Antibody Fv variants against HxlR

The target is the HTH-type transcriptional activator HxlR from Cyanophyceae: MVRGEKDSDCPVESAVKVLSGKWKILILWELRETPKRFAELRRGVTGITEKMLIQQLKELEKDRIIHRKDFHEMPPKVEYSLTERGRKLKPVFDALWKWGREQIQESS

The starting Fv, numbered sequentially along each chain, is: VH: QITLKESGPTLVKPTQTLTLTCTVSGFSLTESAVNWIRQPPGKALEWLGVIVPDGIKYYNAAFMSRLTITKDNSKNQVVLTMNNMDPVDTATYYCARQDVDIDYAPFDYWGQGTLVTVSS VL: DIQMTQSPSSLSASVGDRVTITCKASQDVEYGLAWYQQKPGKAPKLLIYDATRRQTGVPDRFSGSGYGTDFTFTISSLQPEDIATYFCQQDHSGPYTFGQGTKLEIK

Predicted complex (target, then binder):
């Protein structure tokens, strides 16, 4: 493998770049079971600002992790869902959840 | 800075056609919707219609037969045309921005409005 | 069309008072409800959207609550600059419709 100007070729580091920041994994957790409307995501990802949610969703869509379905209605109706590529992250979400649950139980 | 400004005639005779232009700045007409809303003196606001980023238009059925909304993305202009004006159409006319990416999107930025008087 | 009915139509209160205005929708609008302030001769200013969310730059004394058909707008401690007409708007179903407004005066 030939390194370019910069960048790691570590598979874990490459995956983390796609999921970078504190919000993307939480957004994907909300989408793990069913498609969600913007307002549902905003309510489900506690503490996220509207501006940040819009930005994160655009980045996830650009990376082909989520799909944005526009219903072409007025008032606007839009849904977000995992793509096939995004669904392959479900074992990662499950592992984070399991590890996180154990940490919460141990600290109590 | 996001701004919208309505321009056009302030006096129109009955039966004439009203044409108003909304000039926008600080956002792209390819990204946000622009609505037209009017307010008759001392009365509630009335929604007239909207043009969305992809150019589709939605009109209030009460005005649909007299109403056309168009835009020019490169000029940052949205144009309202309303035919067969009547004195009851005397109102302040506003254009307002609406985000199409969120649910329950409000009209978050409004122009200053222009009073259009319809009288003989 | 969804009719929006506000109560009261006018209200007079003192500086520091809690003010409550209600808005009823003729059909379920879920969270699709916004509140605007309009001062004489000015365009409306967005205060609350999605029923409960404060727009950027809006003081903490303004709040909204409700879901479905019954909505409440509250000013927790009335200030002199709050003299205006306040009105609700549903954005759940086309056509968008507005309440008749509540004139707020300060004694």
């Amino acid at each position: 493998m030939v390194r370019g100007e910069k960048d790691s070729d570590c598979p874990v580091e490459s995956a983390v770049k796609v999921l970078s920041g504190k919000w993307k994994i939480l957004i994907l957790w909300e989408l793990r079971e069913t498609p969600k409307r913007f307002a549902e995501l905003r309510r489900g990802v506690t503490g996220i600002t509207e501006k940040m949610l819009i930005q994160q969703l655009k980045e996830l869509e650009k990376d082909r992790i989520i799909h944005r379905k526009d219903f072409h209605e007025m008032p606007p109706k839009v849904e977000y869902s995992l793509t096939e590529r995004g669904r392959k992250l479900k074992p990662v979400f499950d592992a984070l959840w399991k590890w996180g649950r154990e940490q919460i139980q141990e600290s109590s | 800075q996001i701004t919208l400004k309505e321009s056009g005639p302030t006096l129109v005779k009955p039966t004439q056609t009203l044409t108003l232009t909304c000039t926008v700045s600080g956002f792209s007409l390819t990204e946000s919707a622009v609505n037209w809303i009017r307010q008759p003196p001392g009365k509630a606001l009335e929604w007239l219609g909207v043009i969305v980023p992809d150019g589709i238009k939605y009109y209030n059925a009460a005005f649909m037969s007299r109403l056309t909304i168009t835009k020019d993305n490169s000029k940052n202009q949205v144009v309202l045309t309303m035919n067969n004006m009547d004195p009851v159409d005397t109102a302040t006319y506003y254009c307002a921005r609406q985000d199409v990416d969120i649910d329950y999107a409000p009209f978050d930025y409004w122009g200053q409005g222009t009073l259009v008087t319809v009288s003989s | 069309d969804i009719q929006m009915t506000q109560s009261p139509s006018s209200l007079s209160a003192s500086v520091g008072d809690r003010v409550t205005i209600t808005c009823k929708a003729s059909q379920d609008v879920e969270y699709g409800l916004a509140w605007y302030q309009q001062k004489p001769g000015k365009a409306p200013k967005l205060l609350i959207y999605d029923a409960t969310r404060r727009q950027t730059g809006v003081p903490d004394r303004f709040s909204g609550s409700g879901y479905g058909t019954d909505f409440t707008f509250t000013i927790s401690s009335l200030q002199p600059e709050d003299i205006a007409t306040y009105f609700c708007q549903q954005d759940h179903s086309g056509p968008y419709t507005f309440g008749q407004g509540t004139k707020l005066e300060i004694k």

Every structure here is modelled, and every effect on binding comes from a computed assessment of the interface rather than an experiment.

What does VH Tyr58Phe do, given that the tyrosine hydrogen-bonds to the backbone of target His72 and rests on Met74? The design ranks about level with the start, which remains the parent sequence. Phenylalanine loses the bond but lies against target Glu73 and Met74, perhaps an even trade.

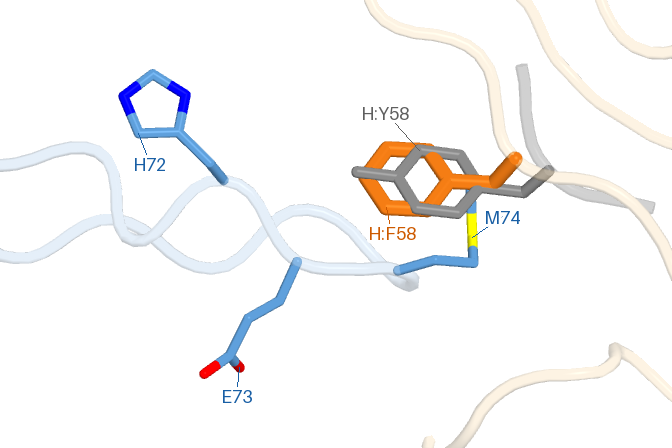
VH Tyr58Phe, with the old side chain gray, the new one orange, and target His72, Glu73 and Met74 blue. Throughout, dashed lines are the polar contacts of just the one model drawn; some don't hold up in repeat predictions, and the text doesn't count them.

What about VH Asp99Gln with VL Gly94Ala, where the aspartate grazes target Ile54 and Pro76, and the glycine Met74 and Pro75? Predicted binding is essentially unchanged, and neither swap is kept. Glutamine finds no lasting contact, and alanine stays peripheral.

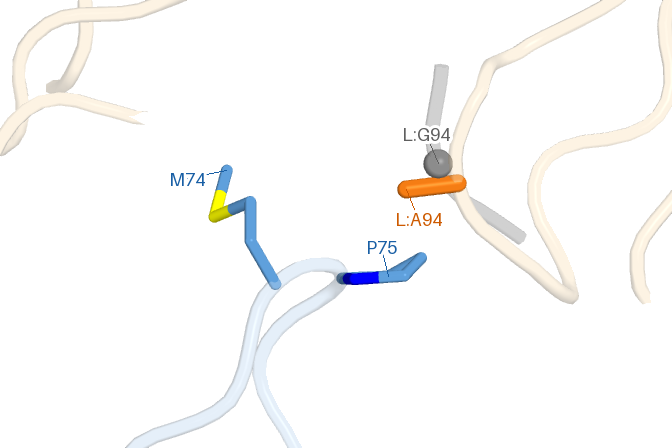
VL Gly94Ala beside target Met74 and Pro75.

How does VH Tyr58Phe fare alongside VL Tyr49Arg, which replaces a framework tyrosine that touches and hydrogen-bonds to target Glu50? The pair roughly ties with the parent sequence and is set aside. Arginine forms a salt bridge with Glu50, possibly exchanging one useful polar contact for another.

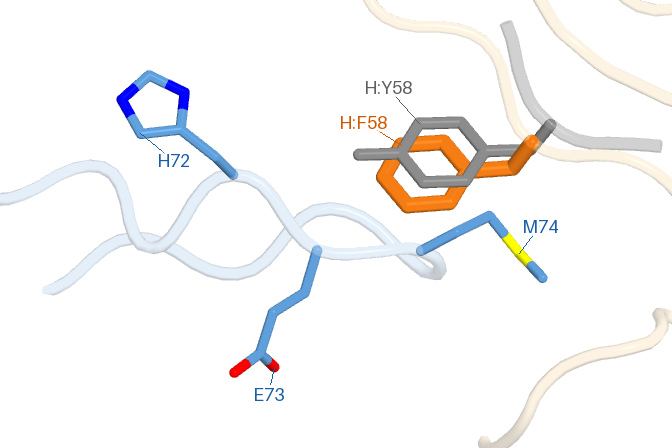
VH Tyr58Phe with target His72, Glu73 and Met74.

What if VH Tyr58Leu, beside target His72 and Met74, accompanies VL Ser93Val, at the fringe of target Pro75? The design is inferior by the score and is dropped. Leucine meets target Glu73 and Met74, valine remains marginal, and VH Asp103 loses its packing against target Ala39. The missing aromatic ring may matter, though either swap could be responsible.

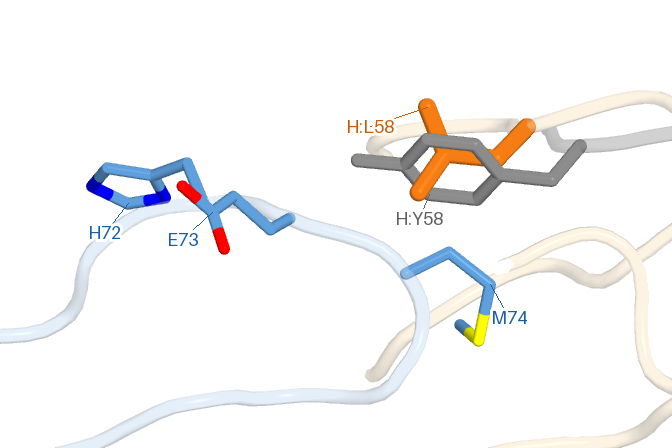
VH Tyr58Leu near target His72, Glu73 and Met74.

VL Tyr31 leans on target Arg43, and VL Arg53 on target Arg42; what follows from VL Tyr31Lys with VL Arg53Thr? They are predicted to weaken binding and are discarded. The complex cannot be modelled reliably, so repulsion between the lysine and Arg43 is only a guess.

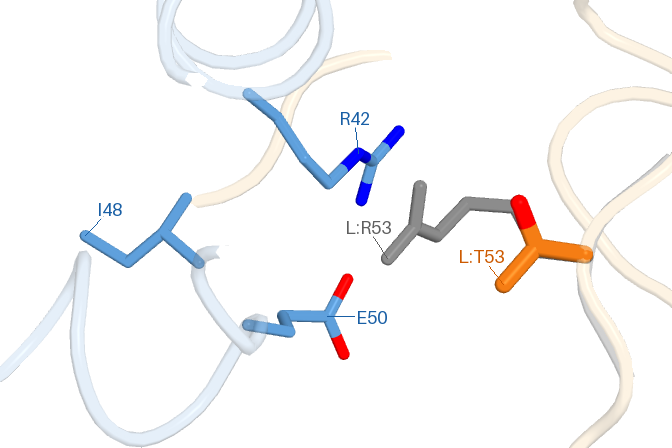
VL Arg53Thr, laid onto the parent sequence's pose, with target Arg42, Ile48 and Glu50.

How do VH Ile102Val and VL Tyr96Phe perform, when the isoleucine contacts target Phe38, Glu50 and Ile54, and the tyrosine Met74 and Pro75? The design ranks lower, so the parent sequence stays. Phenylalanine preserves both contacts, but the shorter valine reaches only Phe38, making lost packing there the likelier cause.

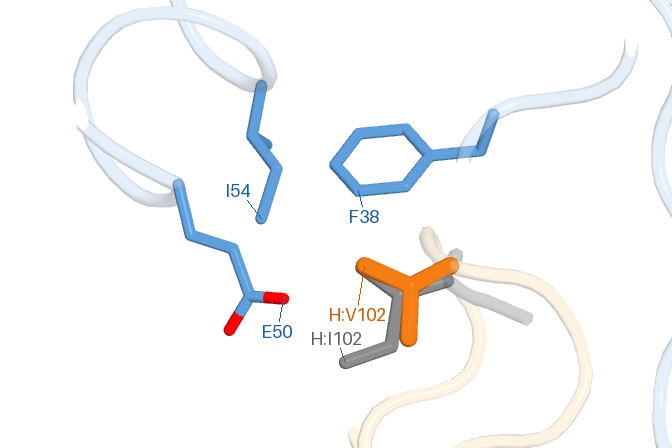
VH Ile102Val with target Phe38, Glu50 and Ile54.

VH Asp103 salt-bridges target Arg37 and hydrogen-bonds to the backbone of Phe38 and Ala39; what comes of VH Asp103Pro plus VL Arg53Tyr, next to target Arg42? The ranking hardly moves, and neither is retained. Proline shifts to target Pro76, tyrosine lies along Arg42 and Arg43, and VH Asp101 loses its salt bridge to target Arg68. New contacts, including those of VH Tyr104 with target Phe38 and Arg42, may offset the lost bonds.

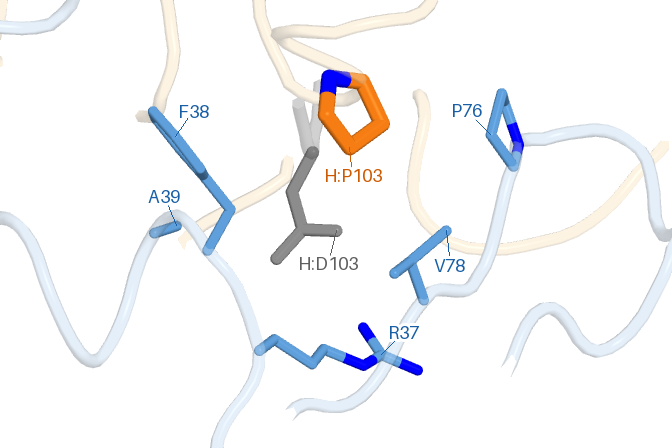
VH Asp103Pro amid target Arg37, Phe38, Ala39, Pro76 and Val78.

What happens opposite target Arg43 and Arg42 when VL Tyr31Lys is paired with VL Arg53Lys? The design is predicted to diminish binding sharply and is rejected. No dependable pose emerges. The added positive charge plausibly repels the target's arginines, although neither swap is tested alone.

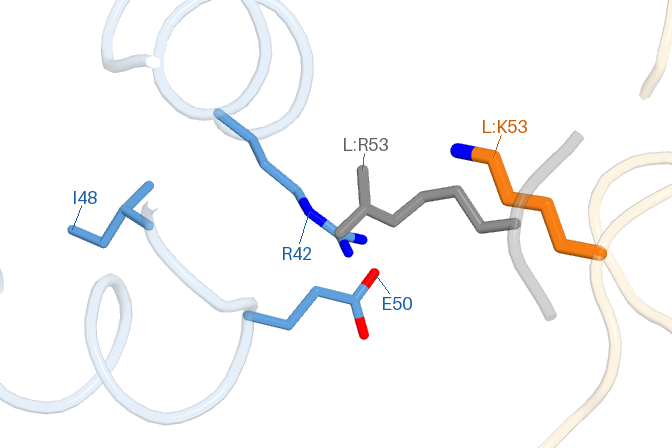
VL Arg53Lys with target Arg42, Ile48 and Glu50.

VH Val52 sits against target Met74, and VL Ser93 grazes target Pro75; how do VH Val52Leu and VL Ser93Ala compare? Predicted binding stays about the same, and the parent sequence stands. Leucine leaves Met74 and only skims target Glu73, while VH Trp47 gains contact with Met74, perhaps compensating.

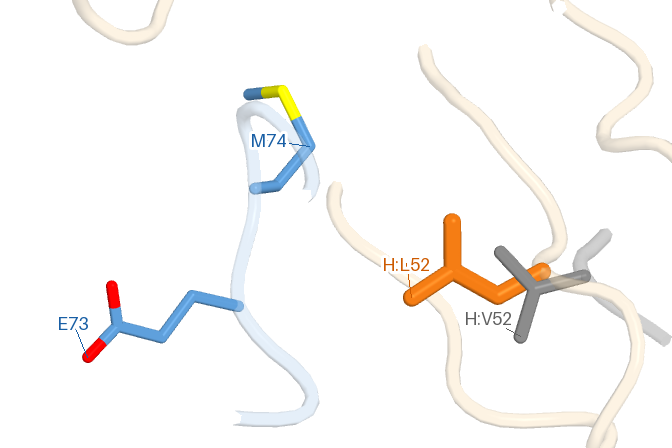
VH Val52Leu with target Glu73 and Met74.

What of VH Ser32Tyr with VH Asp99His, where the serine has no stable contact and the aspartate only brushes target Ile54 and Pro76? This design ranks higher and becomes the parent sequence. The contacts do not explain why: tyrosine has no steady partner, and histidine merely skims Ile54.

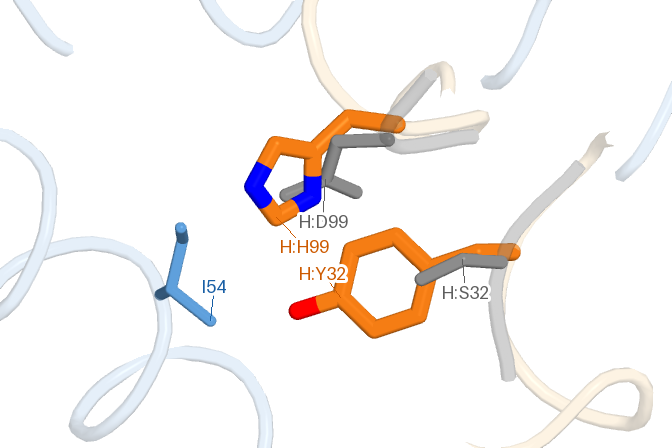
VH Asp99His and VH Ser32Tyr with target Ile54.

What is the effect of VL Asp91Tyr, whose aspartate lies at the edge of target Pro75? The design ranks far lower and is dropped. Tyrosine makes little more contact, and VH Asp103 loses its packing against target Ala39. The bulky ring may disturb the neighbouring CDR-H3 loop.

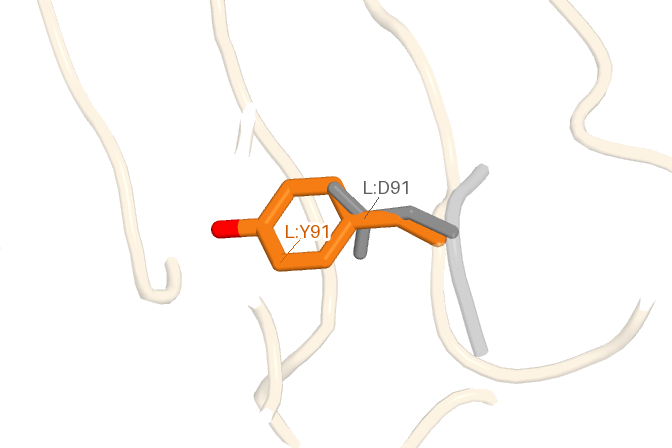
VL Asp91Tyr, with no target residue near enough to draw.

VL Val29 has no lasting target contact, while VL Arg53 presses against the like-charged target Arg42; what do VL Val29Ile and VL Arg53Thr bring? They are predicted to weaken binding, and neither is kept. Threonine hydrogen-bonds to Arg42 and isoleucine stays out of contact, so the cause is unclear.

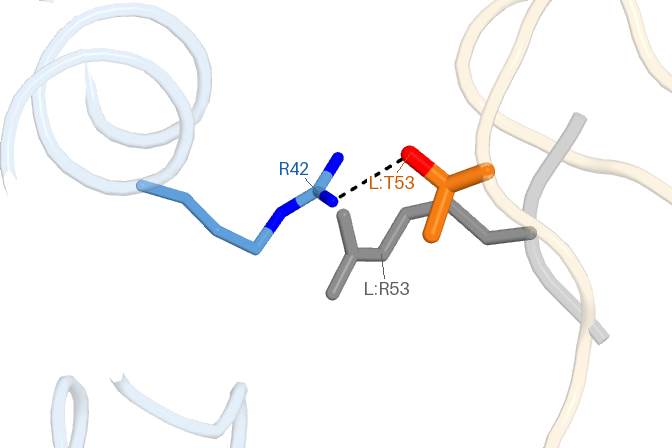
VL Arg53Thr beside target Arg42.

How about VH Asp101Trp with VH Asp103Tyr, whose aspartates salt-bridge target Arg68 and Arg37 respectively? The design is far inferior by the score and is discarded. Its pose is uncertain, but trading two complementary charges for large rings probably fits this basic surface poorly.

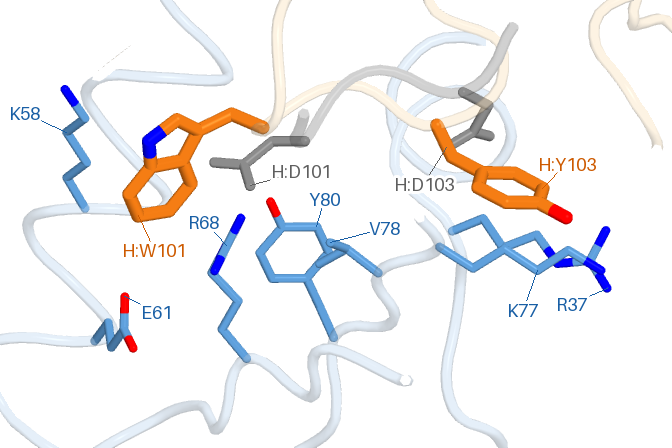
VH Asp101Trp and VH Asp103Tyr with target Arg37, Lys58, Glu61, Arg68, Lys77, Val78 and Tyr80.

What does VH Tyr58Phe do in the current parent sequence, where tyrosine bonds to the backbone of target His72 and touches Glu73 and Met74? Here it is predicted to strengthen binding and is carried forward. Phenylalanine keeps the packing without the bond, and VH Val50 loses contact with Met74. These contacts do not explain the gain, which apparently depends on the surrounding sequence.

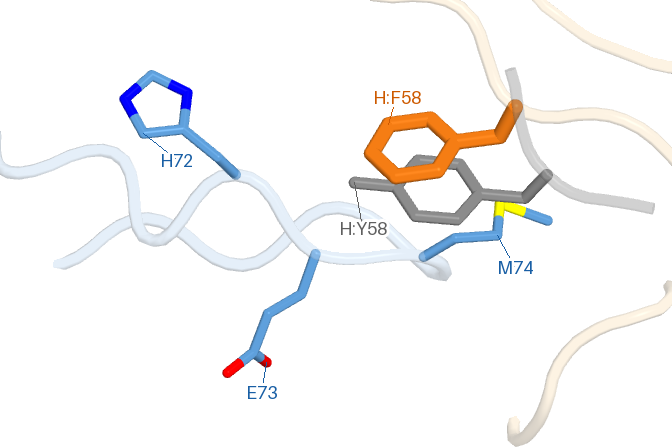
VH Tyr58Phe against target His72, Glu73 and Met74.

VH Asp54 hydrogen-bonds to target His72 near target Asp70, and VH Val100 rests on target Pro76; what results from VH Asp54Ser with VH Val100Ile? The design is superior by the score and becomes the parent sequence. Serine has no stable contact, and isoleucine stays on Pro76. Relief of repulsion from Asp70, fuller hydrophobic packing or both may be responsible.

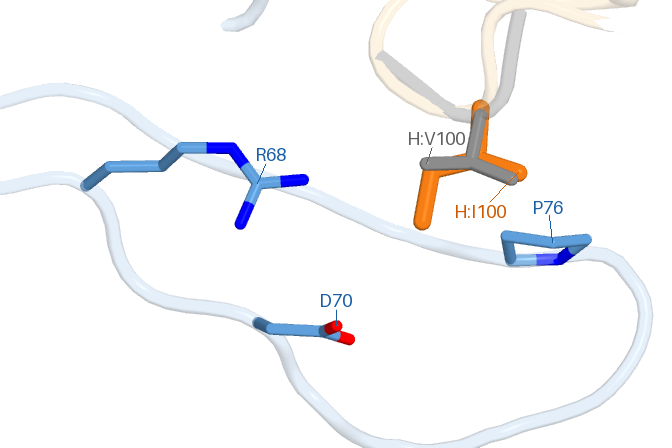
VH Val100Ile with target Arg68, Asp70 and Pro76.

What if VL Arg53Thr, facing target Arg42, joins VL His92Tyr, whose histidine brushes target Pro75? The ranking is about level, and neither swap is adopted. Threonine loses touch with the target, and tyrosine stays peripheral. Lost packing may cancel the benefit of removing a like charge.

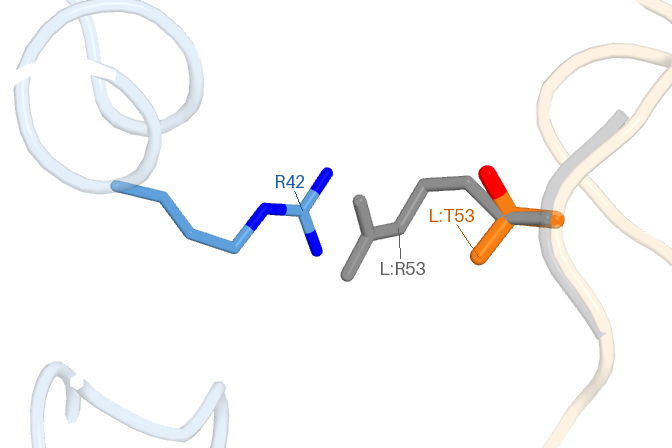
VL Arg53Thr opposite target Arg42.

How do VL Arg53Trp and VL His92Leu fare at those same sites by target Arg42 and Pro75? Predicted binding is much the same, so the parent sequence remains. Tryptophan lies against Arg42, which gains a hydrogen bond from VL Tyr49 but loses its salt bridge with VL Asp50, plausibly a balanced exchange.

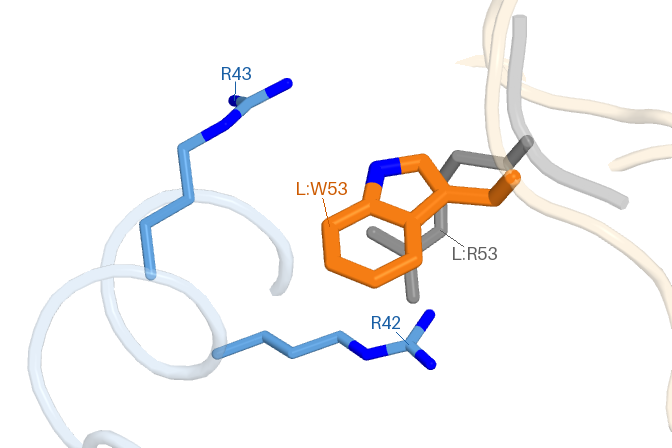
VL Arg53Trp with target Arg42 and Arg43.

Which design ranks highest overall? It carries VH Ser32Tyr, Asp54Ser, Tyr58Phe, Asp99His and Val100Ile, ranks far above the start, and has a confidently modelled interface.

Its sequence is: VH: QITLKESGPTLVKPTQTLTLTCTVSGFSLTEYAVNWIRQPPGKALEWLGVIVPSGIKFYNAAFMSRLTITKDNSKNQVVLTMNNMDPVDTATYYCARQHIDIDYAPFDYWGQGTLVTVSS VL: DIQMTQSPSSLSASVGDRVTITCKASQDVEYGLAWYQQKPGKAPKLLIYDATRRQTGVPDRFSGSGYGTDFTFTISSLQPEDIATYFCQQDHSGPYTFGQGTKLEIK

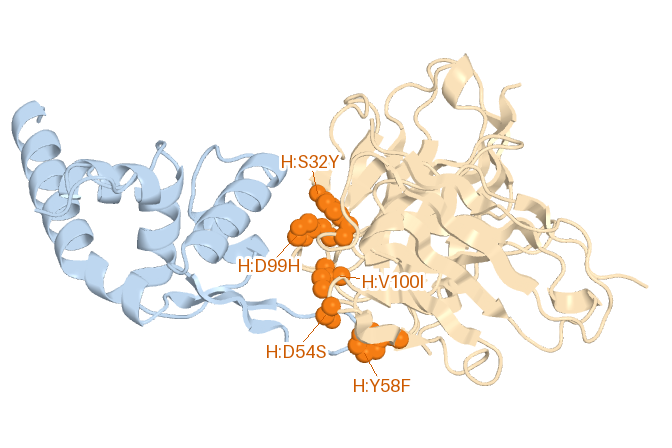
The final complex, with the target pale blue, the binder pale orange and side chains that differ from the start as orange spheres.

What does HxlR want from a binder? The predictions favor a CDR-H3 that alternates hydrophobic and acidic side chains: VH Ile100 on target Pro76, VH Asp101 paired with target Arg68, VH Ile102 on target Phe38 and Glu50, and VH Asp103 holding target Arg37 and the adjoining backbone. They also favor aromatic rings around the target loop from His72 to Pro75, supplied by VH Trp47, VH Phe58 and VL Tyr96. Further out, VH Glu31 and VL Asp50 offer negative charges to target Lys58 and Arg42, and VL Tyr49 hydrogen-bonds to target Glu50.

The predictions disfavor tyrosine at VL 91. With less certainty, because these swaps come in pairs, they also argue against lysine at VL 31, an acid at VH 54, leucine at VH 58, a shorter side chain at VH 102, and large rings replacing both VH Asp101 and VH Asp103.